A tyrosine on a helix near the C-terminus stands out in this binding site, flanked by a phenylalanine and a leucine, with two acidic residues nearby. The target is a glutaredoxin domain-containing protein from a viral metagenome, and the binder is a nanobody.

Target sequence: MDYLQPMDGIYTIYTRSGCSYCKMVMELLKHENPAVDEVCCDEYIAHSKPQFFQFIKQIAGKEHKTFPVVFLDREFIGGYTETKAFLEYLDTLPKS

Starting nanobody: EVQLVESGGGLVQAGGSLRLSCVASGITLKGRELAWYRQPPGNERDWVATIIIGVKRYADSVKGRFTVSRDNAKNTLYLQMNSLEPEDTATYYCWDNEDEIWGQGTLVTVSS

Predicted structure:
Amino acid sequence: MDYLQPMDGIYTIYTRSGCSYCKMVMELLKHENPAVDEVCCDEYIAHSKPQFFQFIKQIAGKEHKTFPVVFLDREFIGGYTETKAFLEYLDTLPKS
Amino acid sequence: EVQLVESGGGLVQAGGSLRLSCVASGITLKGRELAWYRQPPGNERDWVATIIIGVKRYADSVKGRFTVSRDNAKNTLYLQMNSLEPEDTATYYCWDNEDEIWGQGTLVTVSS
Repeated sequence: MDYLQPMDGIYTIYTRSGCSYCKMVMELLKHENPAVDEVCCDEYIAHSKPQFFQFIKQIAGKEHKTFPVVFLDREFIGGYTETKAFLEYLDTLPKS
Repeated sequence: EVQLVESGGGLVQAGGSLRLSCVASGITLKGRELAWYRQPPGNERDWVATIIIGVKRYADSVKGRFTVSRDNAKNTLYLQMNSLEPEDTATYYCWDNEDEIWGQGTLVTVSS
């Protein structure tokens, strides 16, 4: 199974159908940040859920077995909670 | 041993450009919050720019003229400085927020 990779310079969000936190993180990022690339993983999960999450572990550098899975500039951020915290931290920095 | 080493400073005329480099050893810069600061002669260190992953923030005084970037393959942080002004004269330092480590600094002198 060939998995789509995270993209340079933008958010890449791995989602599945029926995922409320996936919808929440998409809304959170859509209004505040650069382009967002959503990767719907329904086919990946249907083929092999363990294989898909092994791919995620490999590119994230740690185990993450829930949706959403969020990257920025090909670097792992986490799920919804981690993404929200990351954006809140960015708001504490001096404005450019 | 963790080290940050700045280079690329020098004497440049107003309106000119310089590119500063900060090479890291003993740590990997990928994923870290990194910054440039500068210390004008006889003054405190002032924040210049921050990069966290792909997010970049700048002090108002340099916005539109300076660009921070990182090359993960070279483990190097950069500061591209354009349209330099005499007020940009300072020793420039890179900083790693996670380990709270400063580089030794590189002097930039902008003549009128």

All structures and changes in binding described here are computational predictions, unconfirmed by measurement. Numbering runs sequentially along each chain, without an antibody scheme.

That tyrosine is the target's Tyr89, and it starts out hydrogen-bonded to the nanobody's Glu33 in CDR1. From CDR2, Ile52, Ile53 and Val55 cover a hydrophobic patch formed by target Leu72, Phe86, Tyr89 and Leu90. Each variant is built on and compared with the reference, the best design so far.

## Positions 52 and 56

Mutating isoleucine 52 to methionine and lysine 56 to arginine, both in CDR2, is computed to be unfavorable. Ile52 rests against target Phe86, Tyr89 and Leu90, while Lys56 only grazes target Ser96. The variant has no reliable pose, so its contacts cannot tell us which mutation is responsible.

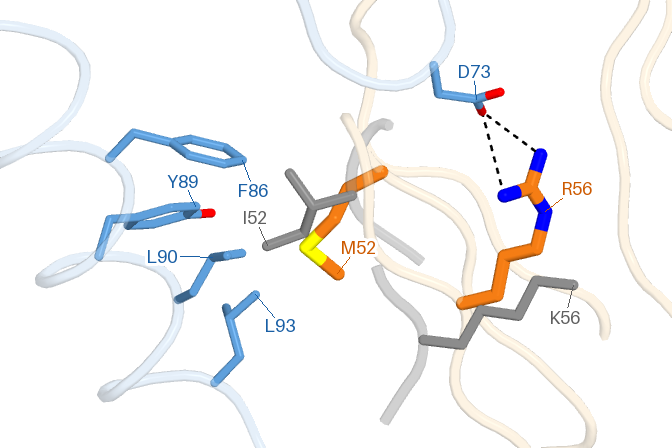
Isoleucine 52 to methionine and lysine 56 to arginine near target Phe86, Tyr89 and Leu90, with old side chains gray, new ones orange and target residues blue. In every panel, a dashed line is a polar contact in that particular model; the discussion ignores those that don't recur across predictions.

## Positions 30 and 54

Changing lysine 30 to arginine in CDR1 and glycine 54 to alanine in CDR2 gives a better predicted binder. Arg30 keeps lysine's contact with target Glu75 and adds a salt bridge. Alanine's methyl group settles against target Leu72 and Asp73, which glycine hardly reached. Either gain could matter, and both mutations enter the reference.

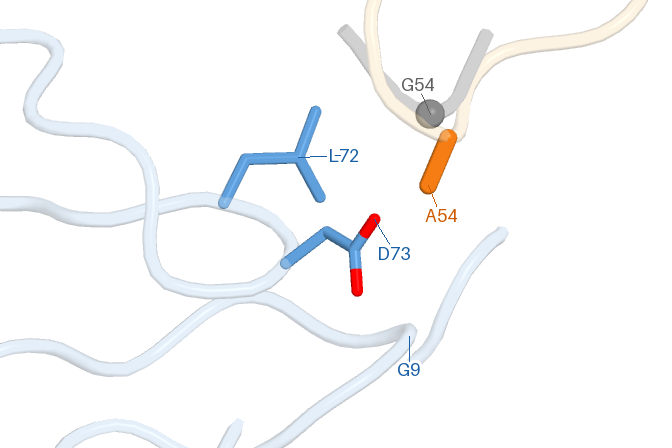
Glycine 54 to alanine beside target Gly9, Leu72 and Asp73.

## Positions 55 and 97

With valine 55 to isoleucine and asparagine 97 to glutamine, the nanobody is expected to be a stronger binder. Val55 meets only target Leu90, whereas isoleucine, one carbon larger, also reaches Pro34 and Leu72. Position 97 in CDR3 merely brushes target Tyr89 before and after, making the added hydrophobic contact the likelier cause. Both mutations are kept.

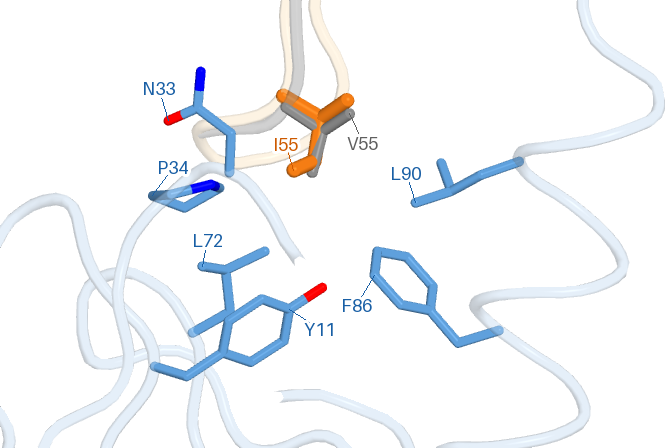
Valine 55 to isoleucine among target Pro34, Leu72 and Leu90.

## Position 52

Isoleucine 52 to serine, on its own, is computed to be strongly unfavorable. The reference's isoleucine lies against the rings of target Phe86 and Tyr89, and with serine no dependable pose emerges. A small polar side chain presumably leaves those rings poorly covered.

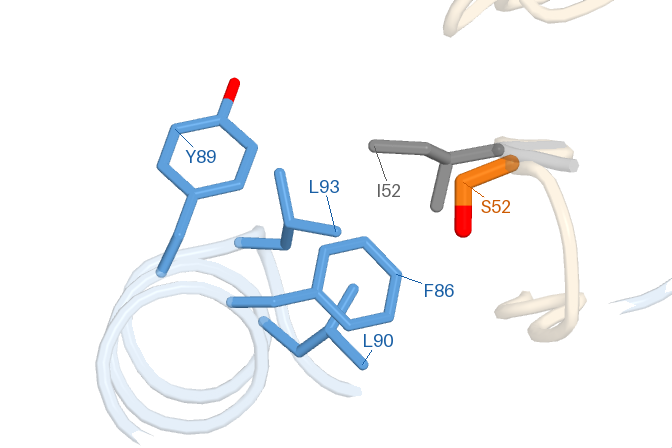
Isoleucine 52 to serine, overlaid on the earlier pose, near target Phe86, Tyr89 and Leu90.

## Positions 53 and 58

Pairing isoleucine 53 to tryptophan with tyrosine 58 to histidine yields a poorer predicted binder. Tryptophan retains isoleucine's contacts with target Leu72, Glu75 and Phe86 and adds Asp73 and Ile77, while His58 gives up a faint contact with the target's tail.

The neighbors shift too. Arg30 trades its packing against target Glu75 for a hydrogen bond to the Asp73 backbone, and Ala54 leaves target Leu72. Despite new contacts elsewhere, the large ring may disturb more than it adds.

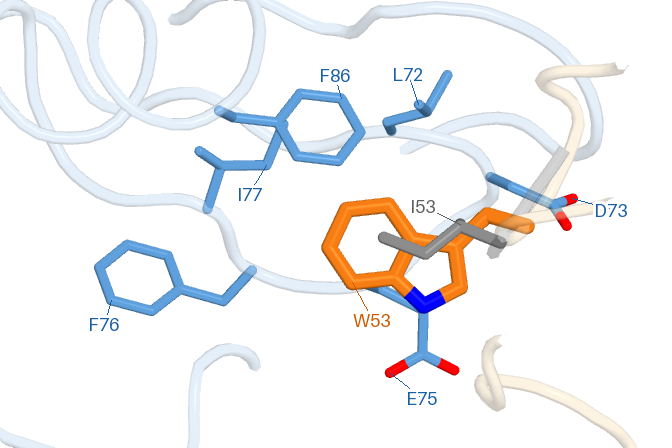
Isoleucine 53 to tryptophan among target Leu72, Asp73, Glu75, Ile77 and Phe86.

## Positions 52 and 55

The variant carrying isoleucine 52 to phenylalanine and isoleucine 55 to threonine is expected to be a much weaker binder, and its placement is uncertain. Phenylalanine may be too bulky beside target Phe86 and Tyr89. Threonine, meanwhile, brings a hydroxyl to the nonpolar spot formed by target Pro34, Leu72 and Leu90. Either could be at fault.

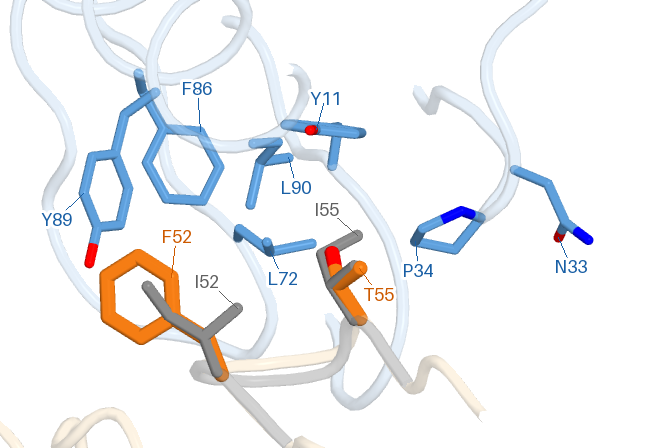
Isoleucine 52 to phenylalanine and isoleucine 55 to threonine, overlaid on the earlier pose, near target Pro34, Leu72, Phe86, Tyr89 and Leu90.

## Positions 31 and 55

Glycine 31 to tyrosine in CDR1, together with isoleucine 55 to phenylalanine, makes a far poorer predicted binder. Gly31 sits just within reach of target Glu75, and Ile55 fits among target Pro34, Leu72 and Leu90. Two new aromatic rings could crowd these spots, though without a trustworthy pose that remains an inference.

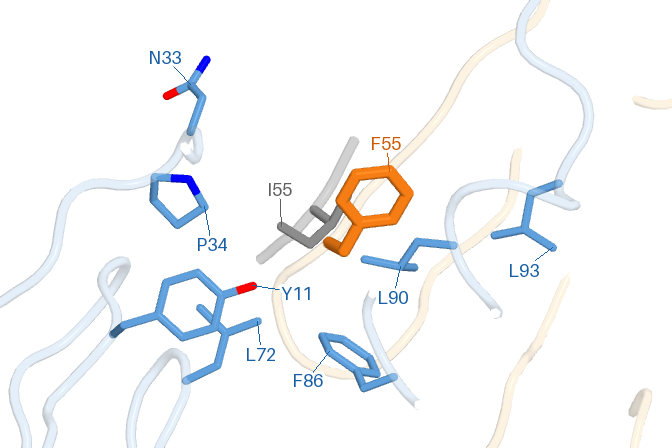
Isoleucine 55 to phenylalanine near target Pro34, Leu72, Phe86 and Leu90.

## Positions 53 and 55

The combination of isoleucine 53 to leucine and isoleucine 55 to serine is computed to be unfavorable. Leu53 holds on to target Leu72 and Glu75 but loses Phe86. Ser55 keeps only target Leu90, abandoning Pro34 and Leu72. Arg30 finds a salt bridge with target Asp8 as its packing on Glu75 lapses, but that apparently does not offset the thinner hydrophobic cover.

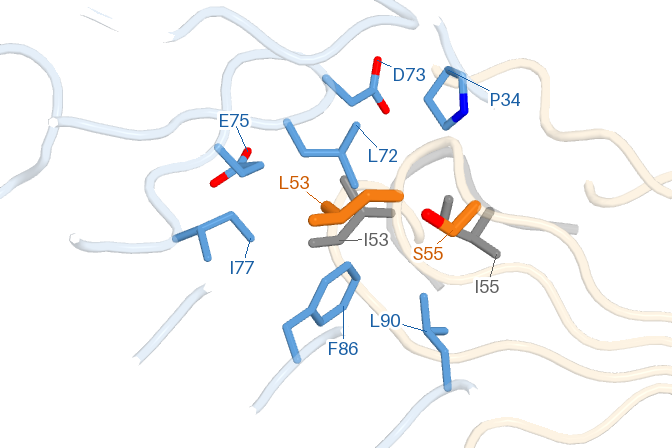
Isoleucine 53 to leucine and isoleucine 55 to serine near target Pro34, Leu72, Glu75, Phe86 and Leu90.

## Positions 33 and 54

After glutamate 33 to phenylalanine and alanine 54 to tyrosine, a much weaker binder is expected. Phenylalanine cannot reproduce Glu33's hydrogen bond to target Tyr89, and tyrosine is large for the space where Ala54 meets target Gly9, Leu72 and Asp73. No convincing pose is found, and the two effects cannot be separated.

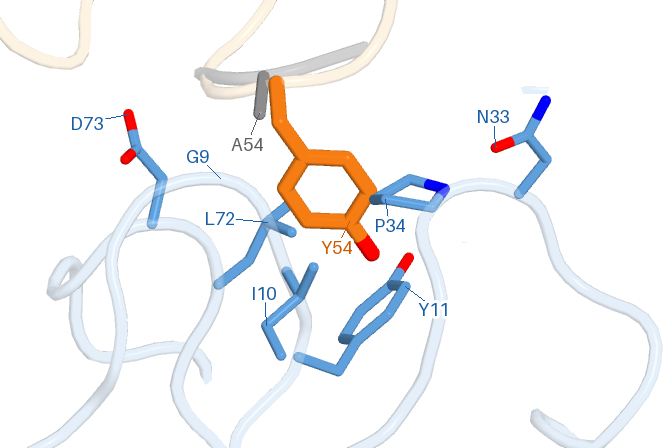
Alanine 54 to tyrosine, overlaid on the earlier pose, beside target Gly9, Leu72 and Asp73.

## Positions 33 and 53

Glutamate 33 to phenylalanine, now with isoleucine 53 to asparagine, is computed to be highly unfavorable. The hydrogen-bond partner of target Tyr89 is removed again, and a polar amide replaces the hydrocarbon that lay against target Leu72, Glu75 and Phe86. Both are plausible liabilities, but the pose is too uncertain to choose between them.

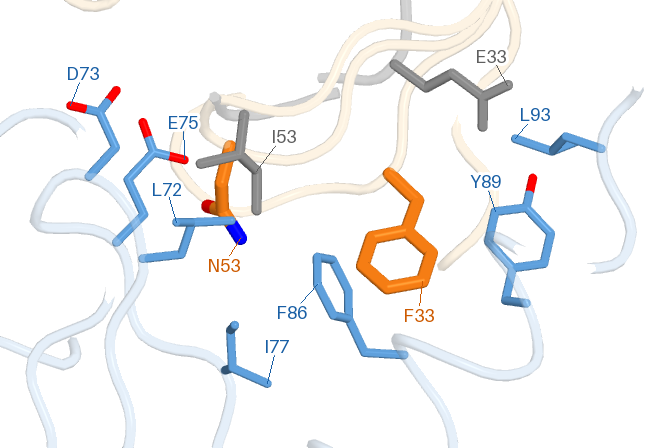
Glutamate 33 to phenylalanine and isoleucine 53 to asparagine near target Leu72, Glu75, Phe86 and Tyr89.

## Positions 54 and 55

Mutating alanine 54 to glycine and isoleucine 55 to proline produces a far poorer predicted binder with no settled pose. In the reference, these neighbors span target Gly9, Pro34, Leu72, Asp73 and Leu90. Glycine removes a methyl group and loosens the backbone, while proline constrains it, so CDR2 may lose both contact and shape.

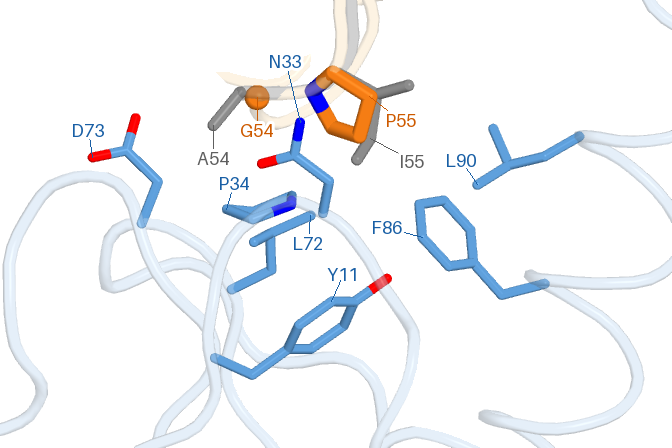
Alanine 54 to glycine and isoleucine 55 to proline, overlaid on the earlier pose, near target Pro34, Leu72, Asp73 and Leu90.

## Positions 53 and 57

Isoleucine 53 to asparagine plus arginine 57 to tyrosine is expected to give a much weaker binder. In the current reference, Arg57 of CDR2 only skims target Leu90 and Pro94, whereas Ile53 sits firmly on target Leu72, Glu75 and Phe86. This variant also lacks a credible pose, which casts suspicion on Asn53 without isolating it.

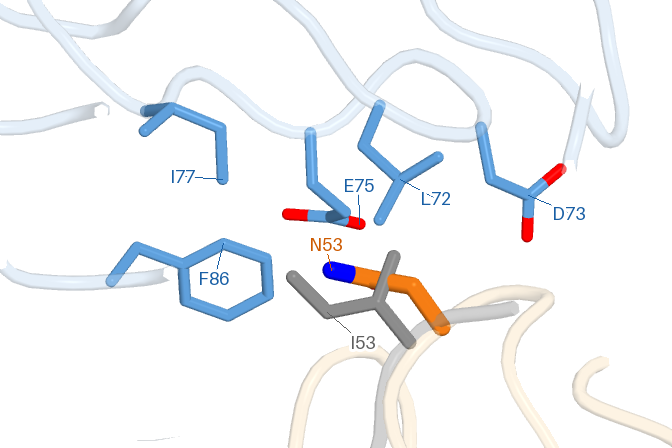
Isoleucine 53 to asparagine, overlaid on the earlier pose, near target Leu72, Glu75 and Phe86.

## Position 52 again

The single mutation isoleucine 52 to leucine is computed to be favorable. Leucine contacts the same target residues, Phe86 and Tyr89, so the contacts at this position do not explain the gain. Elsewhere, Arg57 regains a hydrogen bond to the backbone of target Leu90, and framework Asp60 forms one with target Ser96. Moving the side chain's branch point may let the nanobody seat a little differently. Leu52 joins the reference.

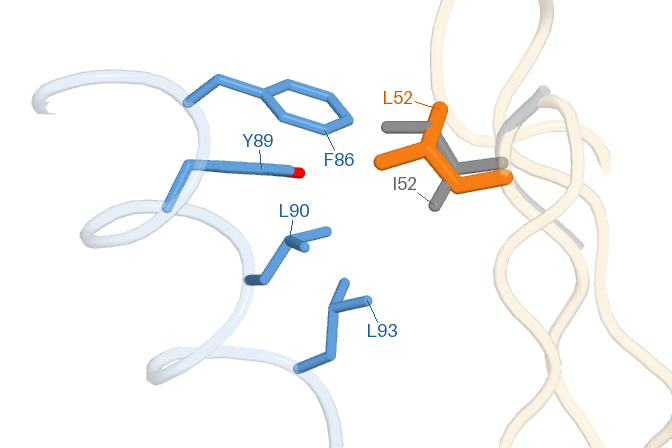
Isoleucine 52 to leucine beside target Phe86, Tyr89 and Leu90.

## Positions 54 and 58

A variant with alanine 54 to leucine and tyrosine 58 to tryptophan is a much poorer predicted binder. Leu54 still touches target Gly9 and Asp73 but loses Leu72, and neighboring Ile55 comes away from target Pro34 and Leu72. Trp58 and framework Lys63 gain hydrogen bonds to target Ser96. One reading is that the larger residue at 54 props CDR2 off the hydrophobic patch, and bonds to the tail cannot compensate.

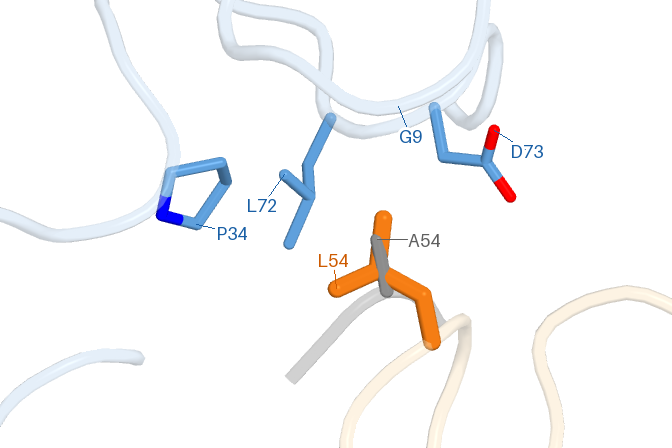
Alanine 54 to leucine near target Gly9, Pro34, Leu72 and Asp73.

## Positions 54 and 97

Alanine 54 to tyrosine, this time with glutamine 97 to glycine, is computed to be very unfavorable, and no reliable pose results. Gln97 makes only glancing contact with target Tyr89. The likelier problem is again a ring where alanine fits against target Gly9, Leu72 and Asp73, although glycine could also unsettle CDR3.

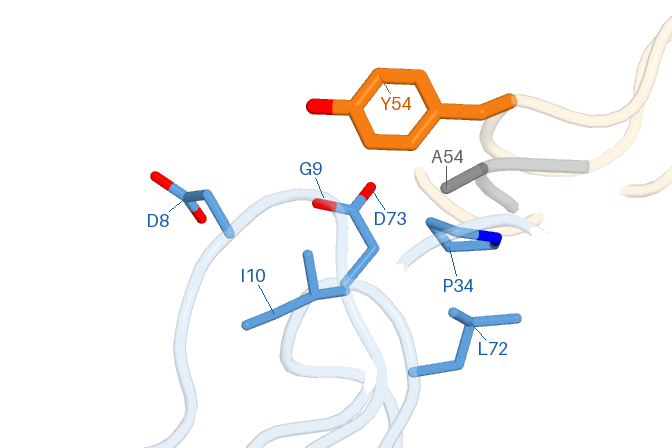
Alanine 54 to tyrosine near target Gly9, Leu72 and Asp73.

## Positions 54 and 55 again

Taking alanine 54 to glycine and isoleucine 55 to valine restores two starting residues, and the result is expected to be a far weaker binder. Gly54 scarcely reaches target Leu72 and Asp73, and Val55 keeps Leu90 but loses Pro34 and Leu72. Framework Trp47 and Asp60 also lose contacts with the target's tail. Only two carbons are removed, but together they appear to matter greatly.

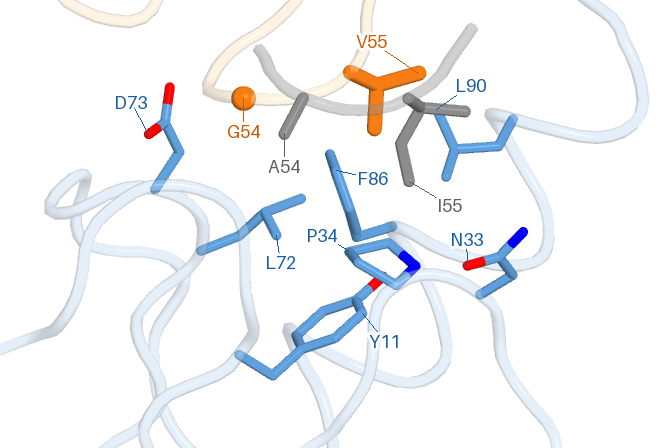
Alanine 54 to glycine and isoleucine 55 to valine near target Pro34, Leu72, Asp73 and Leu90.

## Positions 31 and 53

Glycine 31 to lysine with isoleucine 53 to leucine makes a better predicted binder. Gly31 has no persistent target contact, but lysine lies against target Glu75 and forms a salt bridge with it. Leu53 keeps target Leu72 and Glu75 while giving up Asp73 and Phe86, and Ala54 loses target Leu72. The salt bridge is the more likely source of the gain. Leu53 has now appeared on both sides of the comparison, so its own effect is unresolved. Both mutations are carried forward.

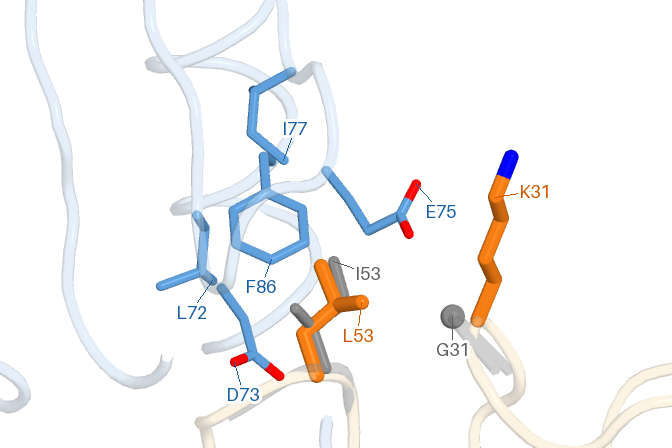
Glycine 31 to lysine and isoleucine 53 to leucine near target Leu72, Asp73, Glu75 and Phe86.

## What the target asks of a binder

That last variant is the best overall. It is a far better predicted binder than the starting nanobody, with a confidently modelled interface, and its new residues are Arg30, Lys31, Leu52, Leu53, Ala54, Ile55 and Gln97.

Final nanobody: EVQLVESGGGLVQAGGSLRLSCVASGITLRKRELAWYRQPPGNERDWVATILLAIKRYADSVKGRFTVSRDNAKNTLYLQMNSLEPEDTATYYCWDQEDEIWGQGTLVTVSS

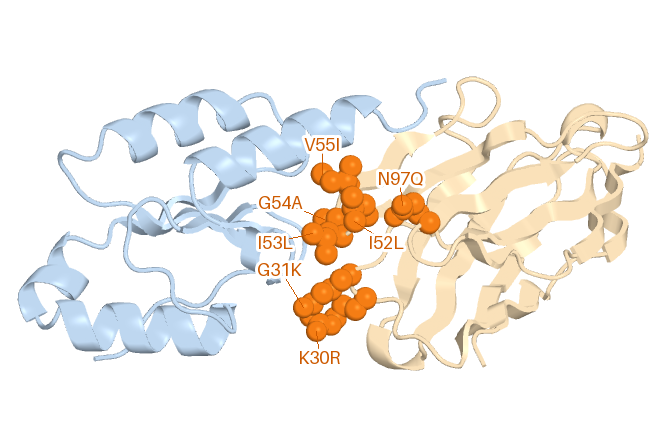
The final complex, with the target pale blue, the nanobody pale orange and side chains that differ from the start as orange spheres.

The predictions favor a closely fitted aliphatic stretch in CDR2. Position 52 does best with leucine against target Phe86 and Tyr89, and position 53 takes leucine or isoleucine over target Leu72. Position 54 suits alanine beside target Gly9 and Asp73, while 55 suits isoleucine reaching target Pro34, Leu72 and Leu90.

Around this core, they favor positive charge facing the target's acidic residues: Arg30 and Lys31 pair with Glu75, and framework Arg70 with Asp73. The best design also keeps hydrogen bonds from Glu33 to target Tyr89 and from Arg57 to the backbone of target Leu90.

They argue against aromatic or polar side chains at positions 52 to 55, against enlarging 54, and against trimming 54 and 55 together. Most of this evidence comes from paired mutations, so the overall pattern is firmer than any one assignment. The predictions favor keeping the hydrophobic patch snugly covered over gaining extra contacts at the target's tail.